Designing a nanobody against a PepSY domain protein

The target is a PepSY domain-containing protein from Alphaproteobacteria. Its site is a patch of strands, loops and helix that mixes acidic and hydrophobic side chains.

Target: MRKSLAILFLFATLGATGLARADEDDCTVPMAQWQPREAVQRVAAEQGVTVRRIKIDDGCYQINGRDASGRKVEIKVNPQTLEVIDIEYDD

Starting nanobody: QVQLVESGGGLVQAGDSLRLSCAASGRTSALLQVGWFRQAPGKERERVASIRILAGTIDYADSVKGRFTISRDNAKRTLYLQMNTLKPEDTAVYYCAAGRGSGYDYWGQGTQVTVSS

The two are predicted to dock like this:
Amino acid sequence: MRKSLAILFLFATLGATGLARADEDDCTVPMAQWQPREAVQRVAAEQGVTVRRIKIDDGCYQINGRDASGRKVEIKVNPQTLEVIDIEYDD
Amino acid sequence: QVQLVESGGGLVQAGDSLRLSCAASGRTSALLQVGWFRQAPGKERERVASIRILAGTIDYADSVKGRFTISRDNAKRTLYLQMNTLKPEDTAVYYCAAGRGSGYDYWGQGTQVTVSS
Repeated sequence: MRKSLAILFLFATLGATGLARADEDDCTVPMAQWQPREAVQRVAAEQGVTVRRIKIDDGCYQINGRDASGRKVEIKVNPQTLEVIDIEYDD
Repeated sequence: QVQLVESGGGLVQAGDSLRLSCAASGRTSALLQVGWFRQAPGKERERVASIRILAGTIDYADSVKGRFTISRDNAKRTLYLQMNTLKPEDTAVYYCAAGRGSGYDYWGQGTQVTVSS
């Protein structure tokens, strides 16, 4: 299953394989391979995000904070690679 | 999965302007940065202009400052490069690129820009 922001009427793709099925929105990383929360704090700082909270959601890190313009933002991050999975704004 | 498609390249004369477009599709909500790169024959690919989306910062290569402008239209999911006062040394294949982390993970196929004197 794939979530797209605005216009998603053309393509849906399936996740990959493995023990747990890997979707683009899911984190399937064993806990032993997770980066520490401090690494996630650094990712947020590099992006100009002011962090209010880092939590675990759907097997991923989720940053709750504000972007450089002050908009409330939720950022889902892969806990091993630290790649961003999704960015949602609170409106 | 993000797909990027460039358009707007062509053959122009020195001093002319061109606007490149990059249409993005797929999961664009995870992108942290977008940009334009170029590669001239026999040279390494170089960054031309980039936007860091959450930080709101724009960076340009020194060789294009004051002549090129990067912009984006979020509603159309399109990245633009306005290229003014083109020079023969701007001749290259121009690539749209985007990334979810510290680098660029997604690349278009490129569009040729040729500037003749």

All structures and outcomes here are computed predictions, untested by experiment. Numbering is sequential along each chain, not by an antibody scheme. Every mutation is made in the nanobody, on the best design so far, called the reference.

1. Does the aspartate 105 to tyrosine variant retain less affinity than the reference? Prediction: No, about the same. Asp105, in CDR3, lies near the target's similarly charged Glu83. Tyrosine removes that repulsion but finds no lasting contact, and the pose shifts. The starting design remains the reference.

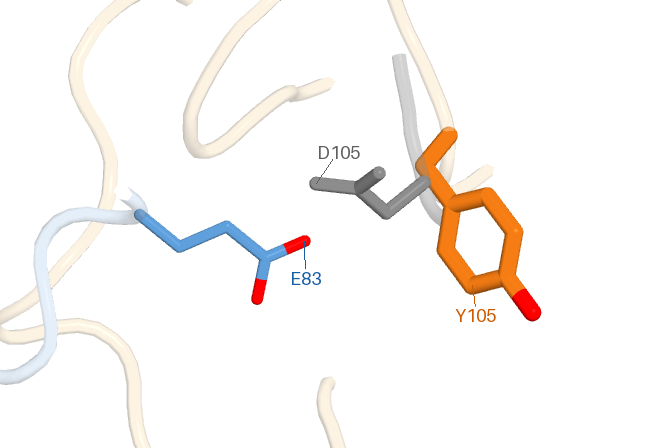
Aspartate 105 to tyrosine beside target Glu83, with the old side chain gray, the new one orange and target residues blue. Throughout, dashed lines are the polar contacts of just the one model drawn; the text counts only contacts that most of the models share.

2. Compare the alanine 55 to isoleucine variant with the reference: which binds more tightly? Prediction: The reference does. Ala55, in CDR2, shares a backbone hydrogen bond with the target's Gln47. With isoleucine, the nanobody cannot be placed reliably, perhaps because branching so near the backbone disturbs that bond.

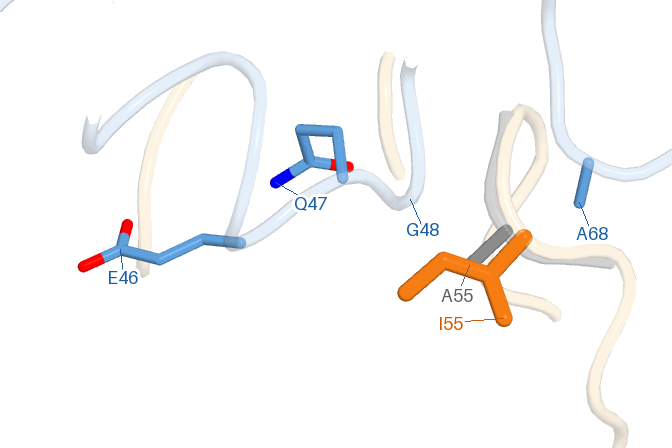
Alanine 55 to isoleucine, with target Glu46, Gln47 and Ala68.

3. Tighter or looser binding after glycine 101 to asparagine? Prediction: Tighter. Gly101, in CDR3, has no stable contact, and asparagine only grazes the target's Glu83. That hardly explains the gain, though replacing flexible glycine may steady the loop. This variant becomes the reference.

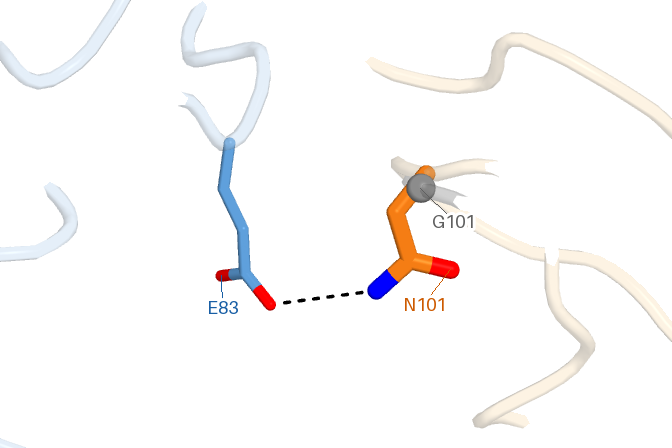
Glycine 101 to asparagine near target Glu83, with the old binder laid onto the new pose.

4. Would leucine 32 to tyrosine compromise the nanobody's hold? Prediction: Yes, severely. Leu32, in CDR1, rests against the target's Gln47 and Val84. Tyrosine leaves the pose uncertain, suggesting that its larger ring does not fit there.

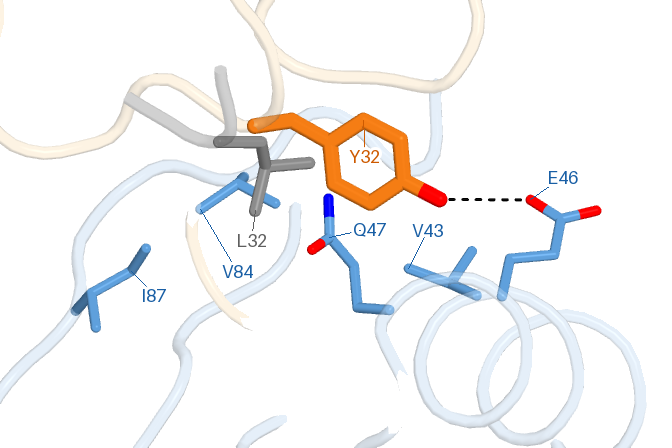
Leucine 32 to tyrosine, with target Gln47, Val84 and Ile87.

5. Does combining leucine 31 to tyrosine with leucine 54 to isoleucine leave less affinity? Prediction: Yes, less. Position 31, in CDR1, only brushes the target's Ile87 either way. Position 54, in CDR2, keeps the target's Val49, Ile75 and Ile87 and gains Asp67, but loses Gln47 and a backbone bond to Ala68. The pose shifts, and the nanobody's Ser29 loses its hydrogen bonds. Neither mutation can be blamed alone.

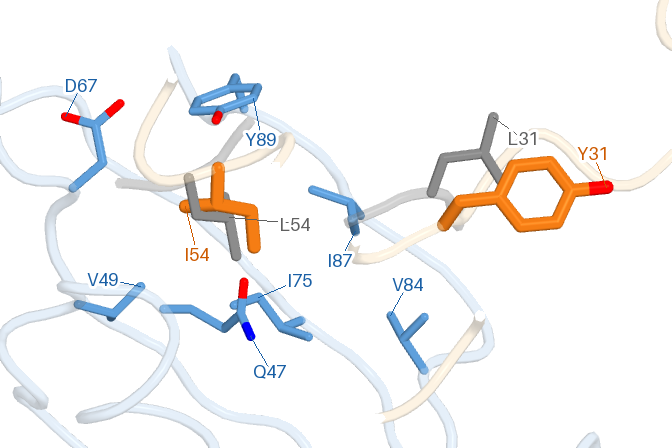
Leucine 31 to tyrosine and leucine 54 to isoleucine, with target Val49, Ile75 and Ile87.

6. Which binds more tightly, the reference or a variant with alanine 30 to leucine and arginine 100 to tyrosine? Prediction: The reference, by far. Ala30, in CDR1, nestles against the target's Val84 and Ile85, while the nanobody's Arg100, in CDR3, hydrogen-bonds to that valine's backbone. The variant has no dependable pose, and either mutation could be responsible.

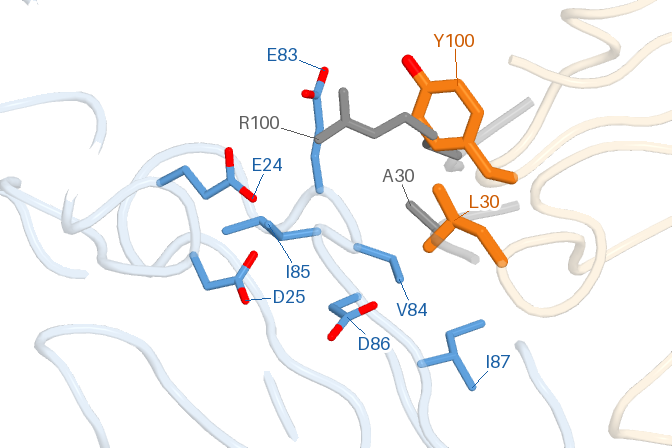
Alanine 30 to leucine and arginine 100 to tyrosine, with target Glu83, Val84 and Ile85.

7. Tighter or looser after alanine 30 to isoleucine and alanine 55 to tyrosine? Prediction: Much looser. These alanines sit close to the target, one at its Val84 and Ile85, the other at its Gln47 backbone. No clear pose emerges after the change, possibly through crowding at either position.

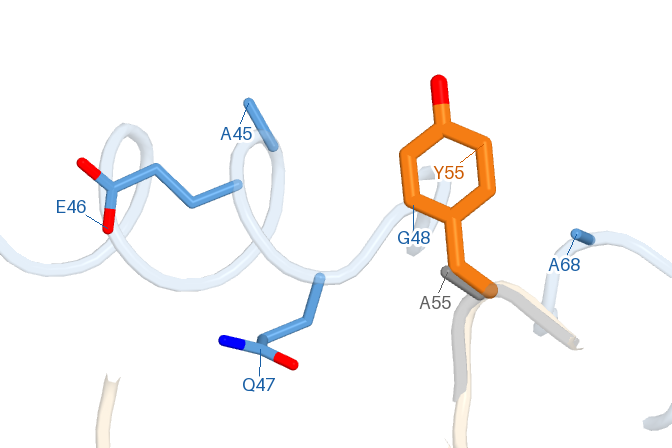
Alanine 55 to tyrosine, with target Glu46, Gln47 and Ala68.

8. Would leucine 54 to lysine compromise the hold? Prediction: Yes, greatly. Leu54 sits among the target's Gln47, Val49, Ile75 and Ile87. Burying a charge in this mostly hydrophobic patch is probably costly, and the variant cannot be placed with confidence.

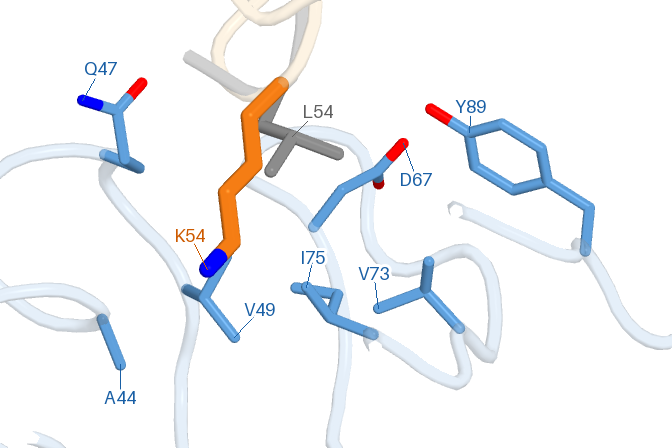
Leucine 54 to lysine, laid onto the earlier pose, with target Val49, Asp67 and Ile75.

9. Does the alanine 30 to threonine variant retain less affinity? Prediction: Yes, it retains less. Threonine keeps alanine's contact with the target's Ile85 but not with Val84, and the nanobody's Arg100 loses a hydrogen bond to that valine's backbone. Threonine's branch next to the backbone may fit poorly here.

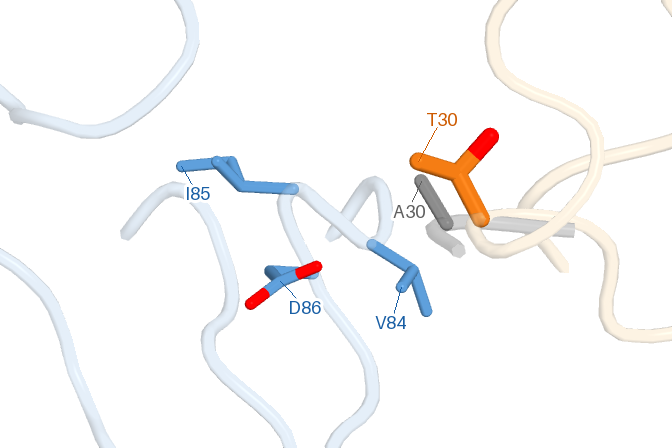
Alanine 30 to threonine, with target Val84, Ile85 and Asp86.

10. Compare the leucine 54 to tyrosine variant with the reference: which binds more tightly? Prediction: The reference, by a wide margin. Leucine's hydrophobic contacts and backbone bond to the target's Ala68 give way to an uncertain pose. A rigid ring with a polar tip probably suits this patch badly.

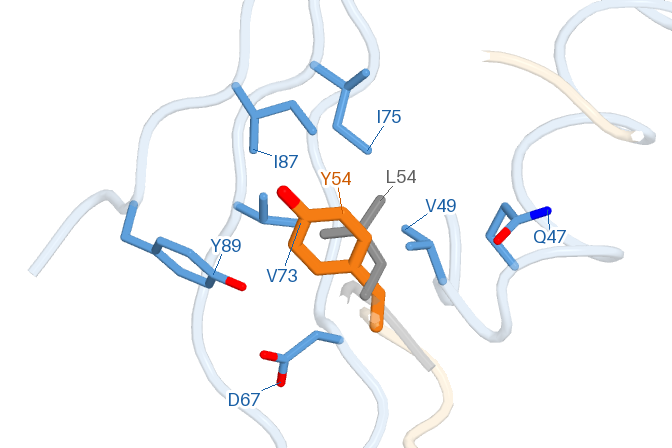
Leucine 54 to tyrosine, with target Val49, Ile75 and Ile87.

11. Tighter or looser after alanine 55 to leucine? Prediction: Neither, really. Leucine trades the backbone bond with the target's Gln47 for packing against it. The nanobody's Arg27 gains packing with target Ile85, while its Leu54 loses target Ile75. These exchanges appear to cancel, and alanine stays.

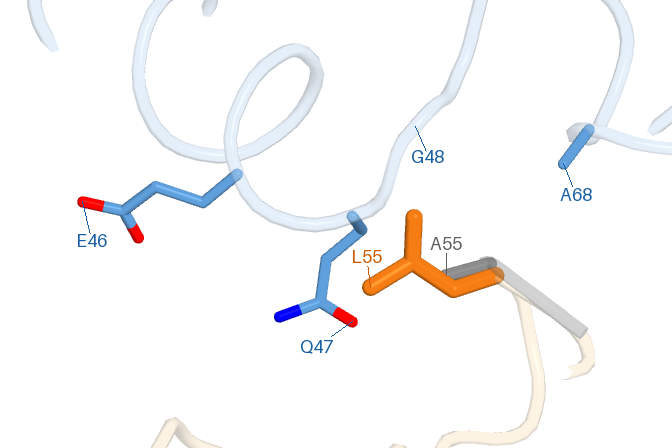
Alanine 55 to leucine, with target Glu46, Gln47 and Ala68.

12. Would serine 29 to arginine compromise the hold? Prediction: Unlikely; it would probably tighten. In CDR1, serine's hydrogen bond to the target's Asp86 becomes a salt bridge, and the backbone bond to target Ile87 survives. Pairing opposite charges seems to outweigh a lost contact between the nanobody's Leu54 and target Ile75. This variant becomes the reference.

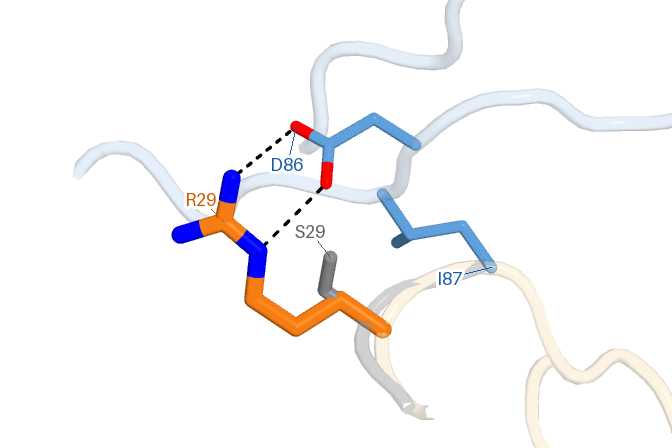
Serine 29 to arginine, with target Asp86 and Ile87.

13. Does the valine 34 to leucine variant retain less affinity? Prediction: Yes, it does. Neither side chain at this CDR1 position steadily contacts the target, so the effect is presumably indirect. Packing increases elsewhere, but the nanobody's Arg100 loses its backbone pairing with target Val84. These mixed changes offer no clear explanation.

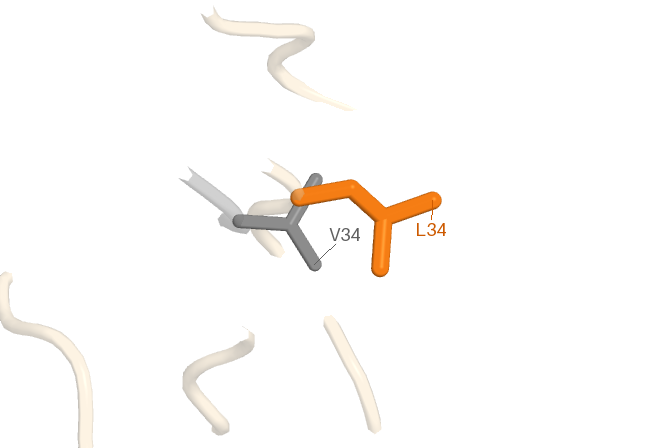
Valine 34 to leucine, with no target residue near enough to draw.

14. Compare the leucine 54 to phenylalanine variant with the reference: which binds more tightly? Prediction: The reference, by far. Phenylalanine keeps all of leucine's contacts and adds the target's Asp67 and Val73, so contacts alone do not explain the loss. The ring may touch more while fitting less comfortably.

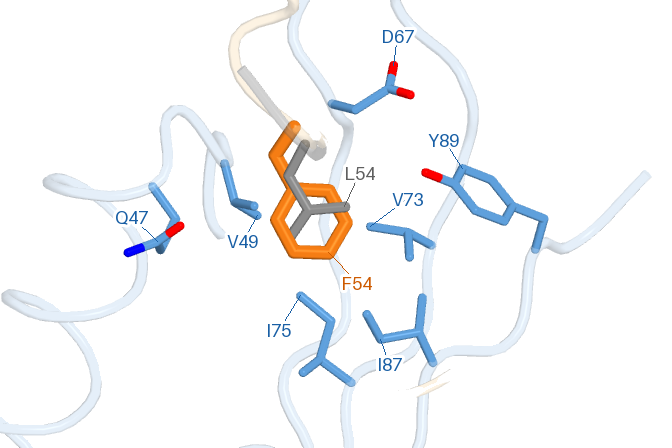
Leucine 54 to phenylalanine, with target Val49, Asp67, Val73 and Ile87.

15. Tighter or looser after alanine 30 to asparagine and leucine 31 to isoleucine? Prediction: Tighter. Position 30 keeps the target's Ile85 and releases Val84, while position 31 still skims target Ile87. The nanobody's Arg27 gains a salt bridge to target Asp86, its Arg29 packs against that aspartate, and its Leu54 regains target Ile75. These gains may outweigh the bonds its Arg100 loses to target Glu83 and Val84. Both mutations enter the reference, their separate contributions unknown.

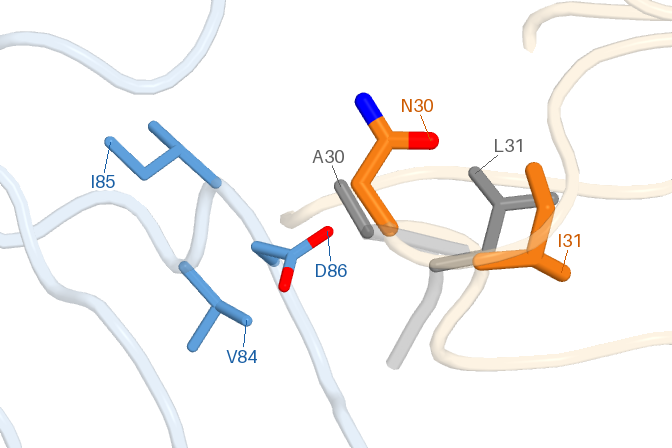
Alanine 30 to asparagine and leucine 31 to isoleucine, with target Val84, Ile85 and Asp86.

16. Would isoleucine 31 to valine with alanine 55 to proline compromise the hold? Prediction: Yes, severely. Ile31 lightly touches the target's Ile87, and Ala55 bonds to the target's Gln47 backbone. The variant yields no trustworthy pose. Proline, lacking a backbone NH, is a plausible cause, but its effect is not isolated.

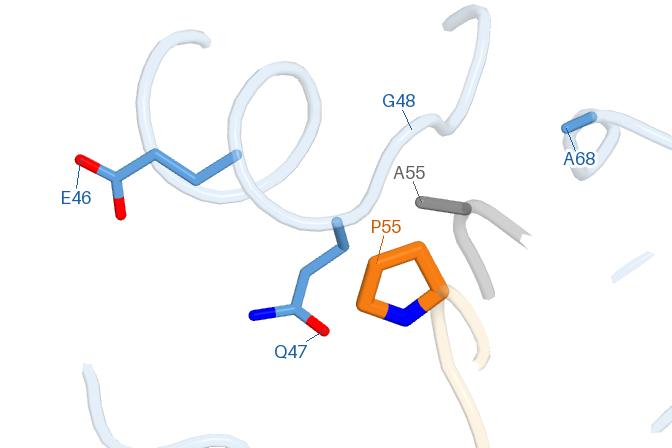
Alanine 55 to proline, with target Glu46, Gln47 and Ala68.

17. Does the leucine 54 to arginine variant retain less affinity? Prediction: Yes, far less. Leucine's seat among the target's Val49, Ile75 and Ile87 gives way to an unresolved pose. As with lysine, a long, charged side chain seems mismatched to these nonpolar neighbors.

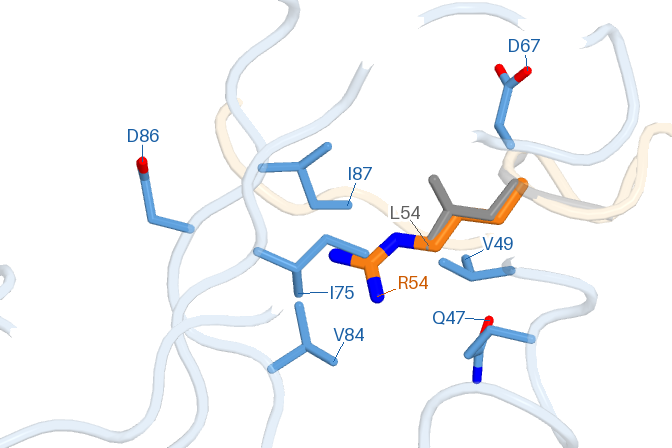
Leucine 54 to arginine, laid onto the earlier pose, with target Val49, Ile75 and Ile87.

18. Which binds more tightly, the reference or a variant with arginine 29 to alanine and asparagine 101 to tyrosine? Prediction: The reference, by a large margin. Alanine keeps the backbone bond to the target's Ile87 but forfeits salt bridges to its Asp25 and Asp86. Position 101, which by now packs against target Glu83 and bonds to the Val84 backbone, moves to target Val43 and Leu82 as the pose shifts. New bonds elsewhere apparently do not compensate, and either mutation may contribute.

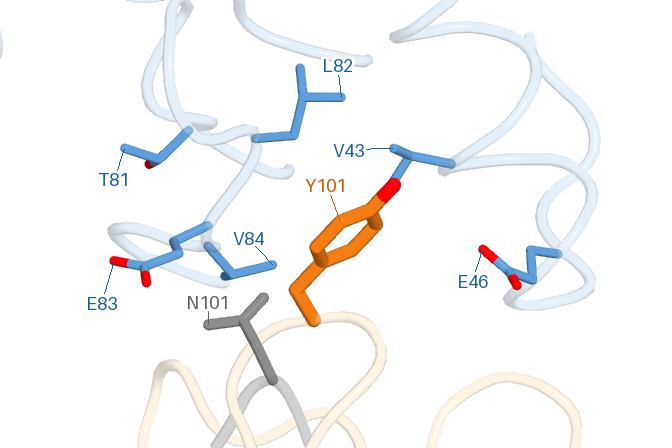
Asparagine 101 to tyrosine, with target Val43, Leu82, Glu83 and Val84.

The best design is variant 15, predicted to bind far better than the start. It carries serine 29 to arginine, alanine 30 to asparagine, leucine 31 to isoleucine and glycine 101 to asparagine.

Final nanobody: QVQLVESGGGLVQAGDSLRLSCAASGRTRNILQVGWFRQAPGKERERVASIRILAGTIDYADSVKGRFTISRDNAKRTLYLQMNTLKPEDTAVYYCAAGRNSGYDYWGQGTQVTVSS

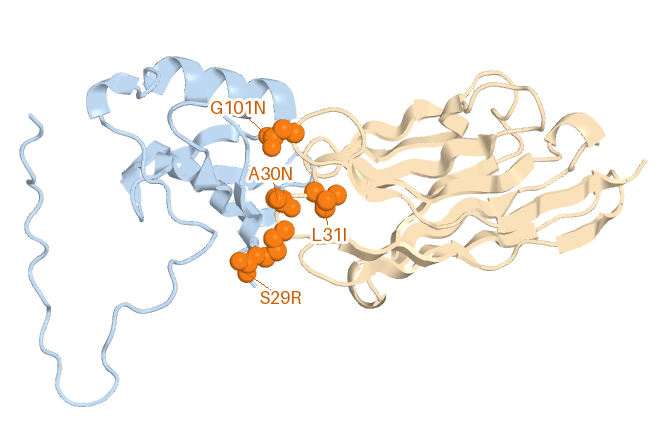
The final complex, with the target pale blue, the nanobody pale orange and its changed side chains as orange spheres.

What does this target want from a binder? The predictions favor arginines at nanobody positions 27 and 29, facing the acidic cluster of target Glu24, Asp25 and Asp86. They favor leucine at 54, against target Val49, Ile75 and Ile87, and at 32, against target Val84. A modest polar side chain, asparagine, suits 101, and asparagine at 30 works alongside isoleucine at 31. Backbone bonds from positions 29, 54 and 55 to target Ile87, Ala68 and Gln47, respectively, support this arrangement.

The predictions argue against positive charge or aromatic rings at 54, tyrosine at 32, leucine at 34, and side chains that branch next to the backbone at 30 or 55. Throughout, they favor matching the local charge and shape over simply adding contacts.